# Side chains at the interface of a YlmA minibinder

Target, the putative ABC transporter ATP-binding protein YlmA from Sedimentisphaera cyanobacteriorum (possibly a single domain): MMMCLLLRAVAGEPKLLLLDEPASGLDMYNRAIVLDFIKRLSNDKRAILSVTHHLEELPEELDLVAVLKHGRQLRTGAPENVLTDSVLSETFSCRVEVIKSKGRYLANAFLE

Starting minibinder, 81 residues: GSLSKALKELAKELGVEVIGADSKGAIAIDATKADKFLEFVKKKNEESKGSIFEVIEDIFEEKPKKKKKDLYRLKVAILTA

Predicted complex (target, then binder):
């Protein structure tokens, strides 16, 4: 269970947490629980690095986001400069429209 | 997940465990492992240019060099296509 994994990961009071797809494969409710927990784990005493394939799985309150295309860095910066229609359209090789709602991101992709 | 092999290598190099299953994993790095973590990142970046390790090195090397425990206050996400 992902919550147990996260609790074990912070038990030793780490300075850095590396999370590999922590919200992957979860339904809407359980994804919200995991993302909220990651948000609560973030503080000024530790860094958190999360990796995901899906925009809706990004944690809230990010300082930096990097997008990779075919394993290579395409853009890195503040979320508002990276999680845009143009950058994500290039990243996913299709027309992408990004929607931000209360610190979370959603997108639609079109093959036009 | 997508970093499971890299996470296993990192854990072995640092002498720590990967917490979780093969499809999902976490690595917790305390202050005593910070230098070895950065050394590992540099090594992997030299071996495979343009990889996720280049992003990690760029993020953590862009801060002014201070005491090492200050390097780990950032909240970062990597979105891969």
């Amino acid at each position: 269970m992902m919550m147990c994994l996260l609790l074990r990961a912070v038990a030793g009071e780490p300075k850095l947490l590396l999370l590999d797809e922590p919200a992957s494969g979860l339904d809407m409710y359980n994804r919200a629980i995991v993302l909220d927990f990651i948000k609560r784990l973030s503080n000024d005493k530790r860094a958190i690095l999360s990796v995901t394939h899906h925009l809706e799985e990004l944690p809230e309150e990010l300082d930096l986001v990097a997008v990779l295309k075919h394993g290579r860095q395409l853009r890195t910066g503040a979320p508002e400069n990276v999680l845009t229609d143009s950058v994500l359209s290039e990243t996913f090789s299709c027309r992408v429209e990004v929607i931000k709602s209360k610190g979370r991101y959603l997108a639609n992709a079109f093959l036009e | 997940g997508s970093l499971s092999k890299a996470l296993k290598e990192l854990a072995k190099e640092l002498g720590v465990e990967v917490i979780g299953a093969d499809s999902k994993g976490a690595i917790a790095i305390d202050a005593t492992k910070a230098d070895k973590f950065l050394e590992f990142v540099k090594k992997k970046n030299e071996e495979s240019k343009g990889s996720i390790f280049e992003v990690i090195e760029d993020i953590f090397e862009e801060k002014p060099k201070k005491k090492k425990k200050d390097l780990y206050r950032l909240k970062v996400a990597i979105l891969t296509a």

The site centres on three stretches of target strand: Lys15 to Asp20, Ala47 to Thr52 and Leu64 to Leu68. The binder's first strand pairs with the first stretch, its C-terminal strand runs between the other two, and its helices cover nearby hydrophobic side chains.

All structures here are computer models, and effects on binding are predicted from them, not measured. Each design adds binder mutations to the reference, the best design so far.

## 1. p.Leu10Lys and p.Leu74Ile

The binder's Leu10 grazes the target's Leu18, while Leu74 rests on target Asp63 and shares a backbone hydrogen bond with Ile48. The design scores level with the reference and is not kept. Lys10 finds no steady partner and Ile74 holds its neighbours only loosely. A new salt bridge from binder Lys8 to target Asp20 may offset the losses.

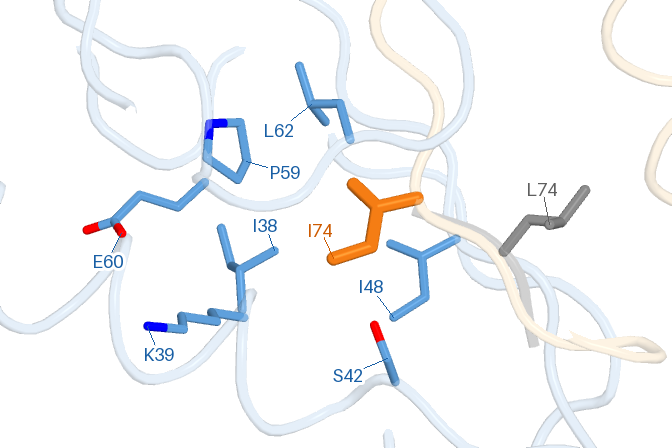
p.Leu74Ile near target Ser42, Ile48 and Leu62, with the old binder overlaid on the new pose, the old side chain gray, the new one orange and target residues blue. These views use one predicted model apiece and draw its polar contacts as dashes; the description keeps to bonds found in a majority of the models.

## 2. p.Leu3Met, p.Phe37Tyr and p.Leu74Ala

In the binder, Leu3 touches the target's Asp20 and Val51, Phe37 covers its Leu16 and Leu18, and Leu74 meets its Ile48 and Asp63. This combination comes out behind in the prediction and is dropped. Met3 loses a backbone hydrogen bond to Asp20, Tyr37 loses Leu18, and Ala74 no longer reaches Asp63. The binder's third helix also lets go of target Val51 and Leu68, so thinner packing is a plausible cause.

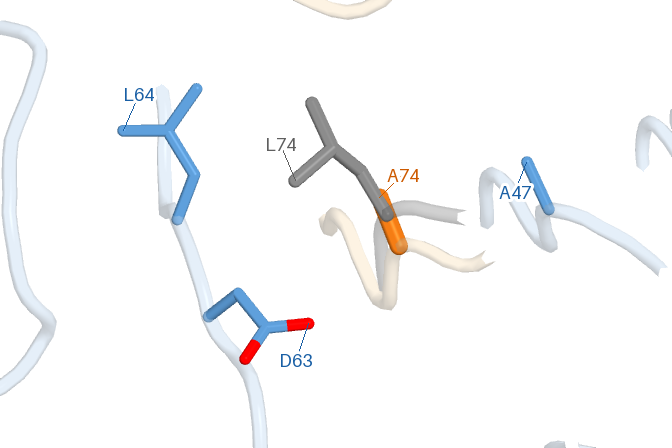
p.Leu74Ala beside target Ala47, Asp63 and Leu64.

## 3. p.Ala34Ile and p.Lys75Arg

Binder Ala34 has no steady partner. Lys75 lies against the target's Ser42 and Leu62, its backbone bonded to Asp63 and Leu64. Together the mutations are expected to enhance affinity, and this becomes the reference. Ile34 reaches target Lys15, while Arg75 keeps the old contacts and adds a salt bridge and a hydrogen bond to target Glu61. Either the added packing or the charge pairing could be responsible.

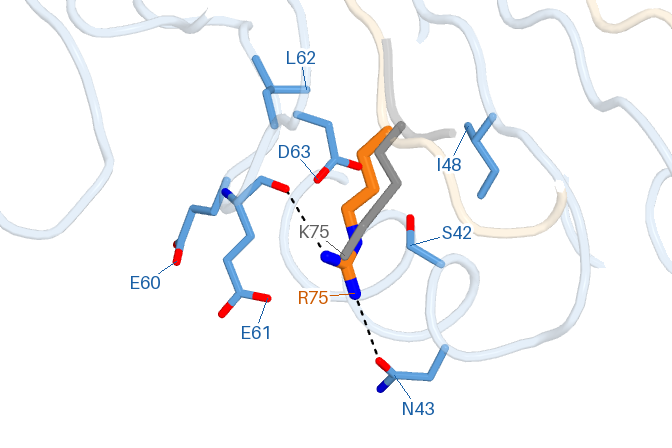
p.Lys75Arg among target Ser42, Glu61, Leu62 and Asp63.

## 4. p.Phe60Leu, p.Arg75Pro and p.Val76Phe

The binder's Phe60 sits on target Leu16, Arg75 pairs with target Glu61, and Val76 nestles against target Leu49 and Leu64. Predicted affinity is essentially unchanged, so the reference stays. Leu60 still meets Leu16. Pro75 gives up the salt bridge and some backbone bonding but touches target Lys39 and Pro59, and Phe76 spreads onto target Ala47 and Asp63. New packing may compensate for the lost polar contacts.

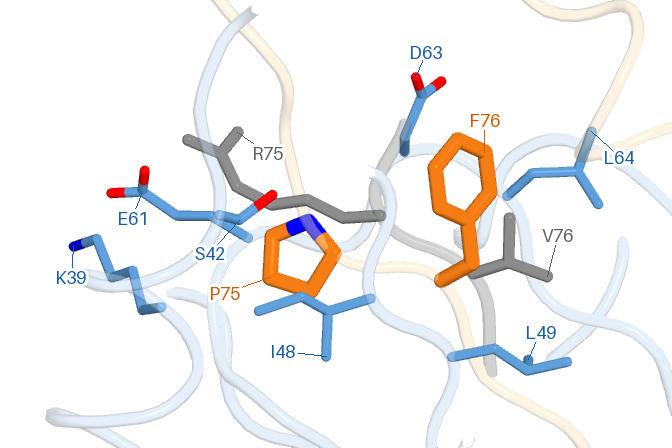
p.Arg75Pro and p.Val76Phe with target Lys39, Ser42, Leu49 and Leu64.

## 5. p.Gly1His, p.Glu54Leu and p.Leu79Ser

Binder Gly1 and Glu54 only brush the target's Glu21 and Gln73, respectively. Leu79 is surrounded by target Thr52, His53, His54, Leu55, Val67 and Phe92, with backbone bonds to Ala66 and Leu68. The design scores far below the reference and is discarded. The pose shifts, His1 has no steady contact, and Leu54 lands on target Leu49 and Ala66. Ser79 touches only Thr52 and His53, and a small polar residue in this largely hydrophobic pocket is the likeliest problem.

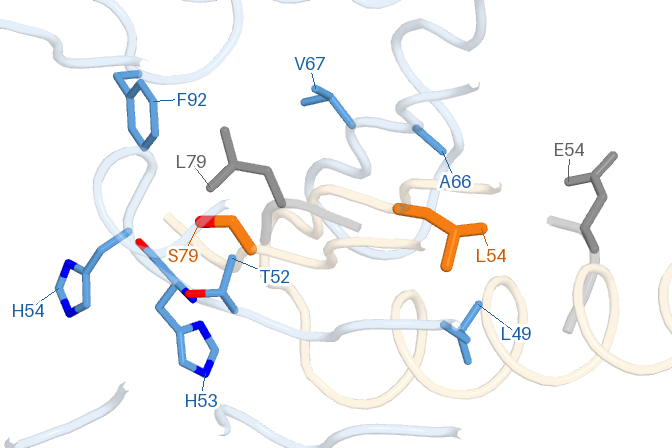
p.Leu79Ser and p.Glu54Leu with target Leu49, His53, Ala66 and Phe92.

## 6. p.Ile29Leu, p.Val76Leu and p.Thr80Asn

Binder Ile29 contacts the target's Leu16 and Leu18, and Val76 its Leu49 and Leu64. Thr80 hydrogen-bonds to its Thr52 and His53 and leans on Leu68. The prediction hardly moves, and the reference stands. Leu29 loses Leu18, Leu76 matches valine's contacts, and Asn80 trades Leu68 for packing on His53. All three keep their backbone pairing, which may explain the tolerance.

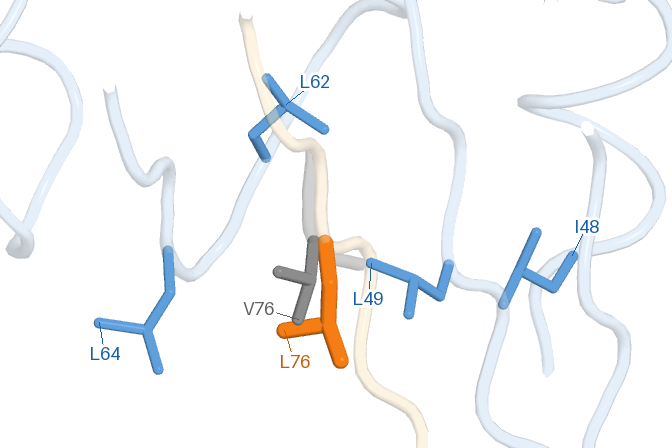
p.Val76Leu beside target Leu49 and Leu64.

## 7. p.Arg73His and p.Leu74Tyr

The binder's Arg73 skims the target around Ser42 to Arg46, and Leu74 rests on target Asp63. The pair ties with the reference in the prediction and is not adopted. His73 settles against target Asp44, and Tyr74 adds target Leu64 while keeping its backbone bond to Ile48. Extra contact from this loop seems to bring little.

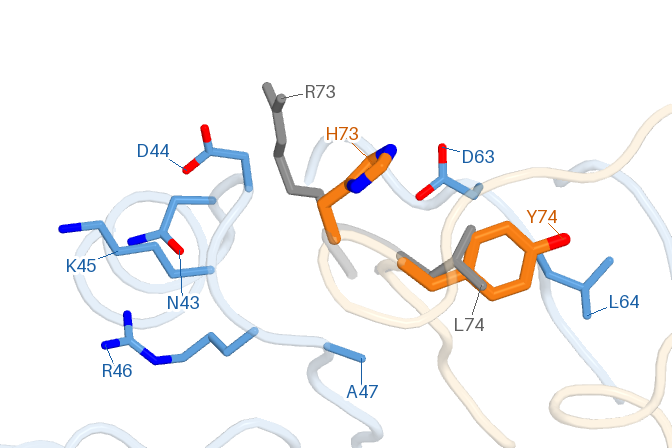
p.Leu74Tyr and p.Arg73His near target Asp44, Asp63 and Leu64.

## 8. p.Gly25Ser, p.Leu74Val and p.Arg75Lys

Binder Gly25 pairs with the backbone of target Asp20, Leu74 touches target Asp63, and Arg75 forms the salt bridge to target Glu61. No real change in affinity is expected, and the reference holds. Ser25 keeps its pairing and Val74 loses Asp63. Lys75 hydrogen-bonds to target Ser42 and the Glu60 backbone instead, suggesting that the salt bridge is replaceable.

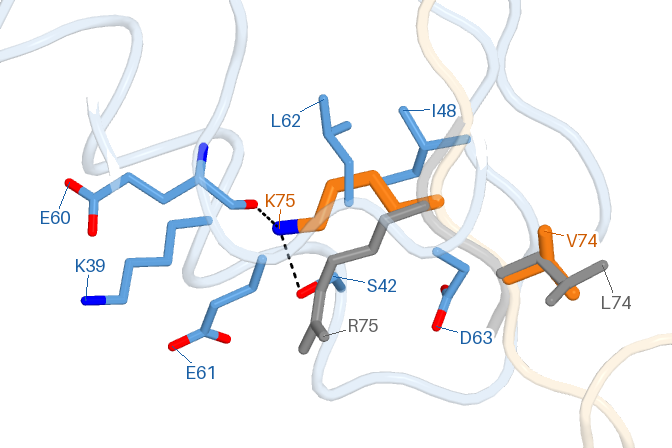
p.Arg75Lys and p.Leu74Val with target Ser42, Glu60, Glu61 and Asp63.

## 9. p.Ile29Val, p.Ile52Met and p.Tyr72Asp

Binder Ile29 covers the target's Leu16 and Leu18, Ile52 its Val51 and Leu68, and Tyr72 its Lys15 and Lys45, with backbone bonds to Arg46 and Ala47. The result scores about even and is set aside. Val29 loses Leu18, Met52 makes only glancing contact, and Asp72 forms a salt bridge with Lys15. A charge suited to this basic patch may balance the looser packing.

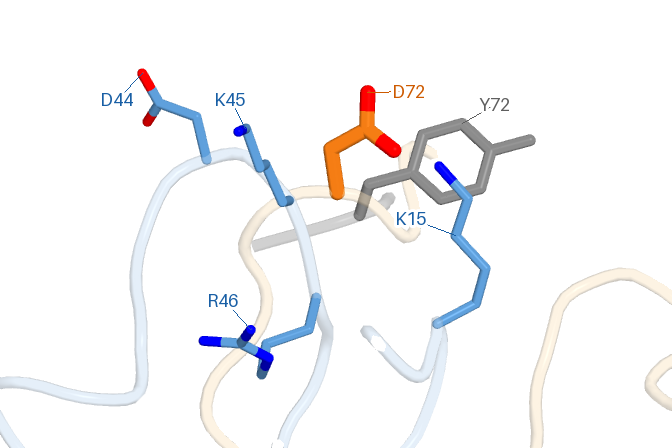
p.Tyr72Asp near target Lys15, Lys45 and Arg46.

## 10. p.Leu3Met, p.Arg73Gly and p.Arg75Asn

In the reference, binder Leu3 touches target Val51, Arg73 makes only light contacts, and Arg75 engages target Glu61. This design comes out ahead in the prediction and takes over as the reference. Met3 extends across target Leu18, Leu19, Asp20 and Val51. Gly73 forms backbone bonds with target Asn43 and Arg46, perhaps helped by glycine's flexibility, and Asn75 exchanges the salt bridge for a hydrogen bond to the target's Glu60 backbone. Methionine also appeared in design 2, which fell behind, so it cannot simply take the credit.

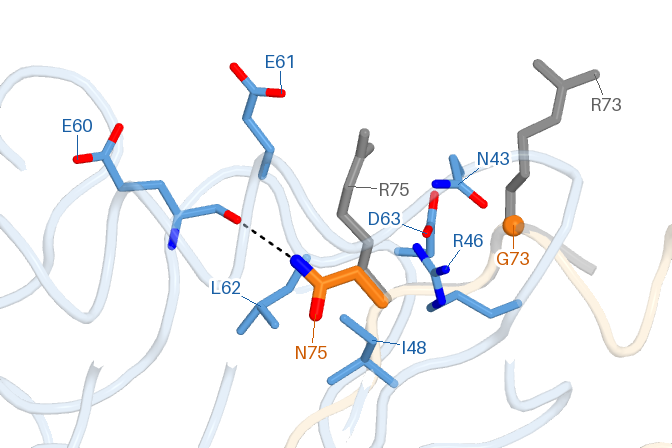
p.Arg75Asn and p.Arg73Gly with target Asn43, Arg46, Glu60 and Asp63.

## 11. p.Gly25Lys and p.Ile27Leu

Binder Gly25 and Ile27 pair through their backbones with the target's Asp20 and Leu18, respectively. The design scores neither above nor below the reference, which stays. Both pairings survive and Leu27 adds packing on Leu18, but Lys25 forms no salt bridge with Asp20. The backbone appears to do most of the work here.

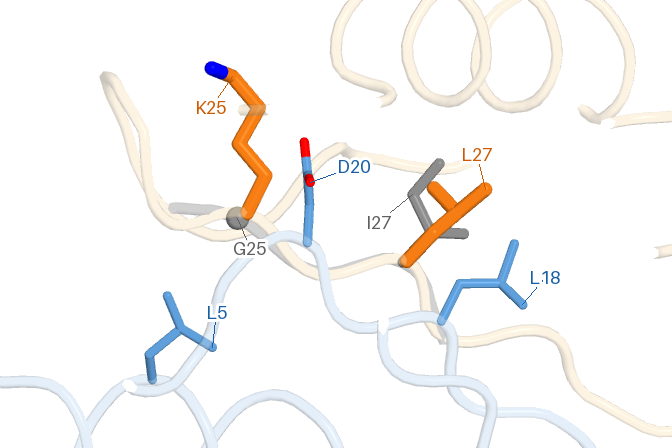
p.Ile27Leu and p.Gly25Lys beside target Leu5, Leu18 and Asp20.

## 12. p.Leu7Glu, p.Ile56Leu and p.Tyr72Phe

The binder's Leu7, Ile56 and Tyr72 lie against the target's Leu18, Leu49 and Lys45, respectively. Predicted affinity stays about the same, and the mutations are not kept. Glu7 brings a like charge near target Asp20, Leu56 loosens on Leu49, and Phe72 retains Lys45. Gains elsewhere, including a backbone bond from binder Ala81 to target His70, may mask a cost.

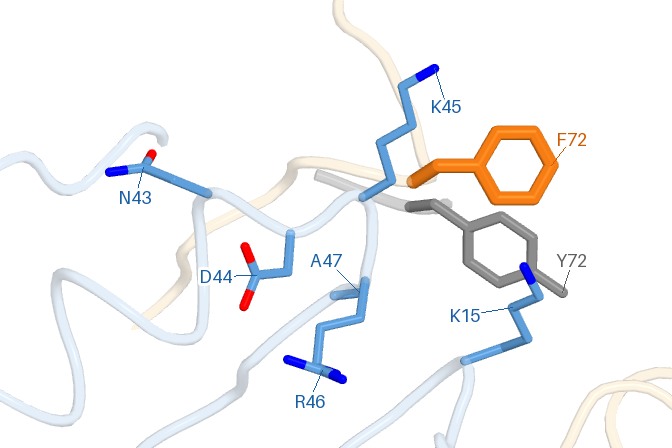
p.Tyr72Phe near target Lys15, Lys45 and Arg46.

## 13. p.Phe37Met, p.Phe60His and p.Ala77Phe

Binder Phe37 and Phe60 both cover the target's Leu16, and Phe60 also reaches its Ala47. Ala77 fits against target Leu62, with backbone bonds to Leu64 and Ala66. The trio is expected to reduce affinity sharply and is dropped. Met37 and His60 have no steady contacts, while Phe77 pushes in among target Ser50, Leu58, Pro59 and Leu62 and loses the Leu64 bond. Uncovering Leu16, crowding the strand, or both could explain the fall.

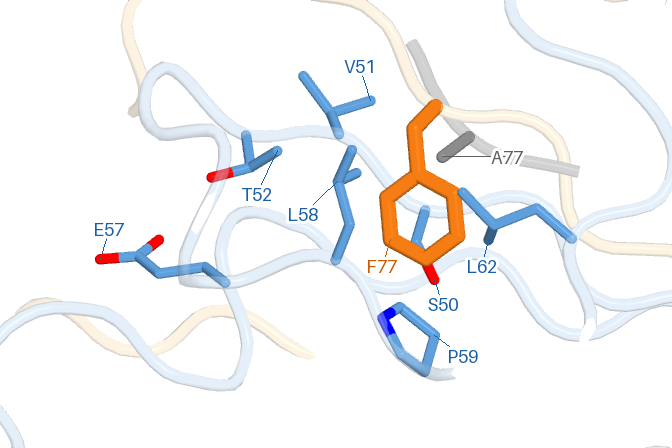
p.Ala77Phe among target Ser50, Leu58, Pro59 and Leu62.

## 14. p.Ser2Ala, p.Tyr72Glu and p.Val76Leu

Binder Ser2 hydrogen-bonds to the target's Asp20 and Glu21, Tyr72 leans on its Lys45, and Val76 meets its Leu49 and Leu64. The prediction is a draw, leaving the reference in place. Ala2 loses the side-chain bond to Glu21 but keeps the backbone bonds and touches target His53. Glu72 only grazes Lys45 and Arg46, and Leu76 again mirrors valine. The serine hydroxyl and tyrosine ring both look dispensable.

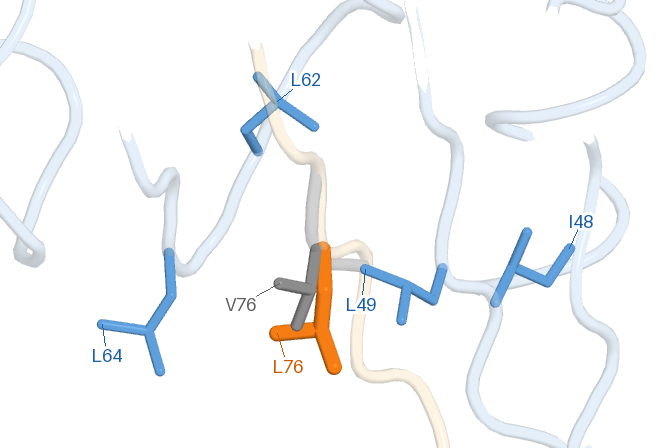
p.Val76Leu with target Ile48, Leu49 and Leu64.

## 15. p.Leu71Met, p.Asn75Leu and p.Leu79Pro

The binder's Leu71 brushes target Ala47, Asn75 bonds to target Glu60 and Asp63, and Leu79 fills the pocket by target Leu55, Val67 and Phe92. This design scores below the reference and is discarded. Met71 behaves much like leucine, but the pose shifts and both Leu75 and Pro79 lose all steady contact. Proline lacks the backbone NH used in strand pairing and probably fills the pocket poorly, though Leu75 may share the blame.

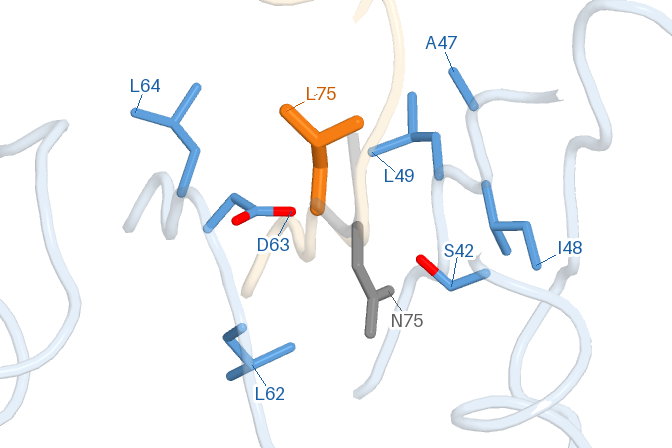
p.Asn75Leu near target Ser42, Leu62 and Asp63.

## 16. p.Gly50Asn, p.Ala77Val and p.Ile78Tyr

Binder Gly50 makes backbone bonds with the target's Arg72 and Gln73. Ala77 pairs with its Leu64 and Ala66, and Ile78 pairs with its Ser50 and Thr52 while touching Leu49, Val51 and Leu68. The mutations come out behind in the prediction and are not kept. All three new residues make only faint contact, and their backbone bonds are gone. Extra bulk probably keeps the binder's strand from seating.

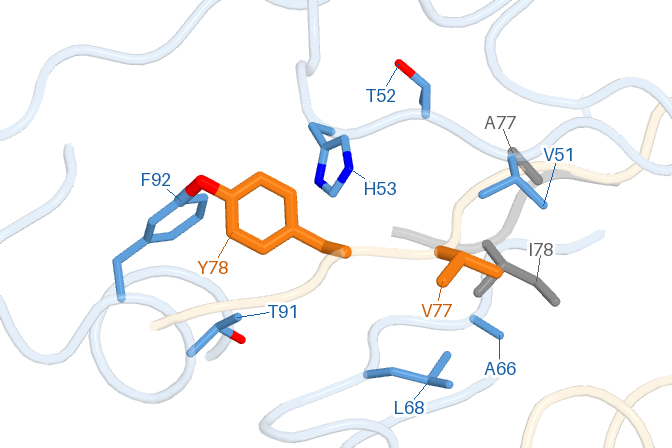
p.Ala77Val and p.Ile78Tyr near target Val51, Thr52, Ala66 and Leu68, with the old binder overlaid on the new pose.

## 17. p.Val55Ala, p.Glu62Arg and p.Tyr72Asn

Binder Val55 touches the target's Ala66 and Gln73, Glu62 has no steady partner, and Tyr72 rests on target Lys45. The combination scores above the reference and replaces it. Ala55 sits on target Leu68, Arg62 reaches target Leu64 and Thr76 and hydrogen-bonds to the latter's backbone, and Asn72 hydrogen-bonds to target Lys15. Binder Asp58 also gains a bond to Thr76. The helix may seat better, though no mutation is tested alone.

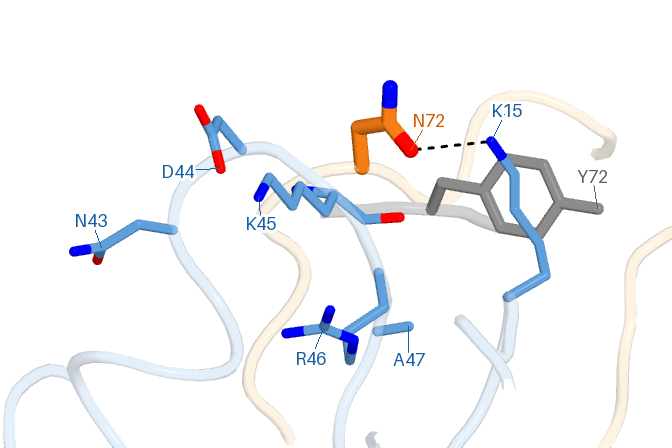
p.Tyr72Asn near target Lys15, Lys45 and Arg46.

## 18. p.Ile27Val and p.Thr80Val

Binder Ile27 pairs with and presses against target Leu18, while Thr80 hydrogen-bonds to target Thr52 and His53 and touches Leu68. Affinity is expected to stay much the same, so the reference remains. Val27 loses its side-chain contact, and Val80 gives up the hydroxyl's bonds and Leu68 but lies against His53. Both keep their backbone pairing, which seems to matter more.

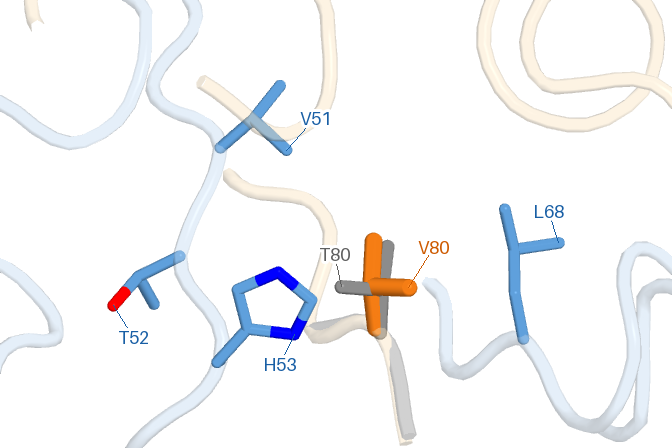
p.Thr80Val beside target Thr52, His53 and Leu68.

## What the target asks of a binder

The best overall is design 17, which scores far above the start and has a confidently predicted interface. It carries p.Leu3Met, p.Ala34Ile, p.Val55Ala, p.Glu62Arg, p.Tyr72Asn, p.Arg73Gly and p.Lys75Asn.

Final sequence: GSMSKALKELAKELGVEVIGADSKGAIAIDATKIDKFLEFVKKKNEESKGSIFEAIEDIFERKPKKKKKDLNGLNVAILTA

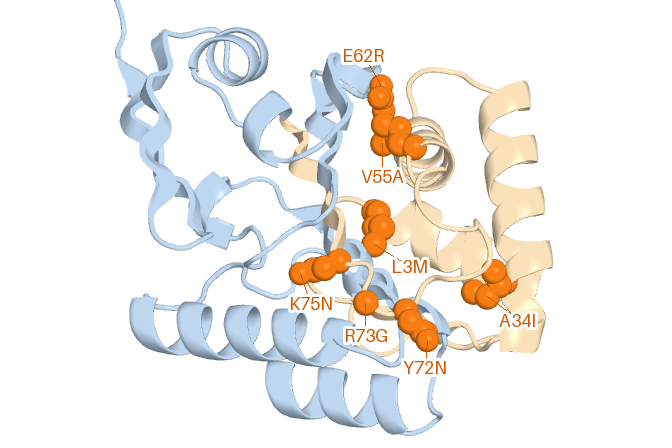
The whole final complex, with the target pale blue, the binder pale orange and side chains that differ from the start as orange spheres.

The predictions favor an intact C-terminal binder strand, paired with the target's Ile48 to Thr52 on one side and Asp63 to Leu68 on the other. Along it, they favor a small Ala77, an aliphatic Ile78, and Leu79 in the pocket by target Leu55, Val67 and Phe92. Every design that enlarges position 77 or 78, or puts serine or proline at 79, falls behind, although always alongside other mutations. Binder position 76 accepts valine, leucine or phenylalanine, and position 80 needs no hydroxyl.

The binder's first strand tolerates modest swaps at 25, 27 and 29 while its backbone stays paired. Nearby, the models favor hydrophobic cover for target Leu16 and Leu18, supplied by binder Met3, Ile34, Phe37 and Phe60. Replacing both phenylalanines at once looks risky.

At the edges, the best predicted design uses hydrogen bonds from binder Arg62 to target Thr76, Asn72 to target Lys15 and Asn75 to target Glu60, with a flexible Gly73 in the loop. These positions offer room to explore, provided the strand pairing and the hydrophobic packing beside it are preserved.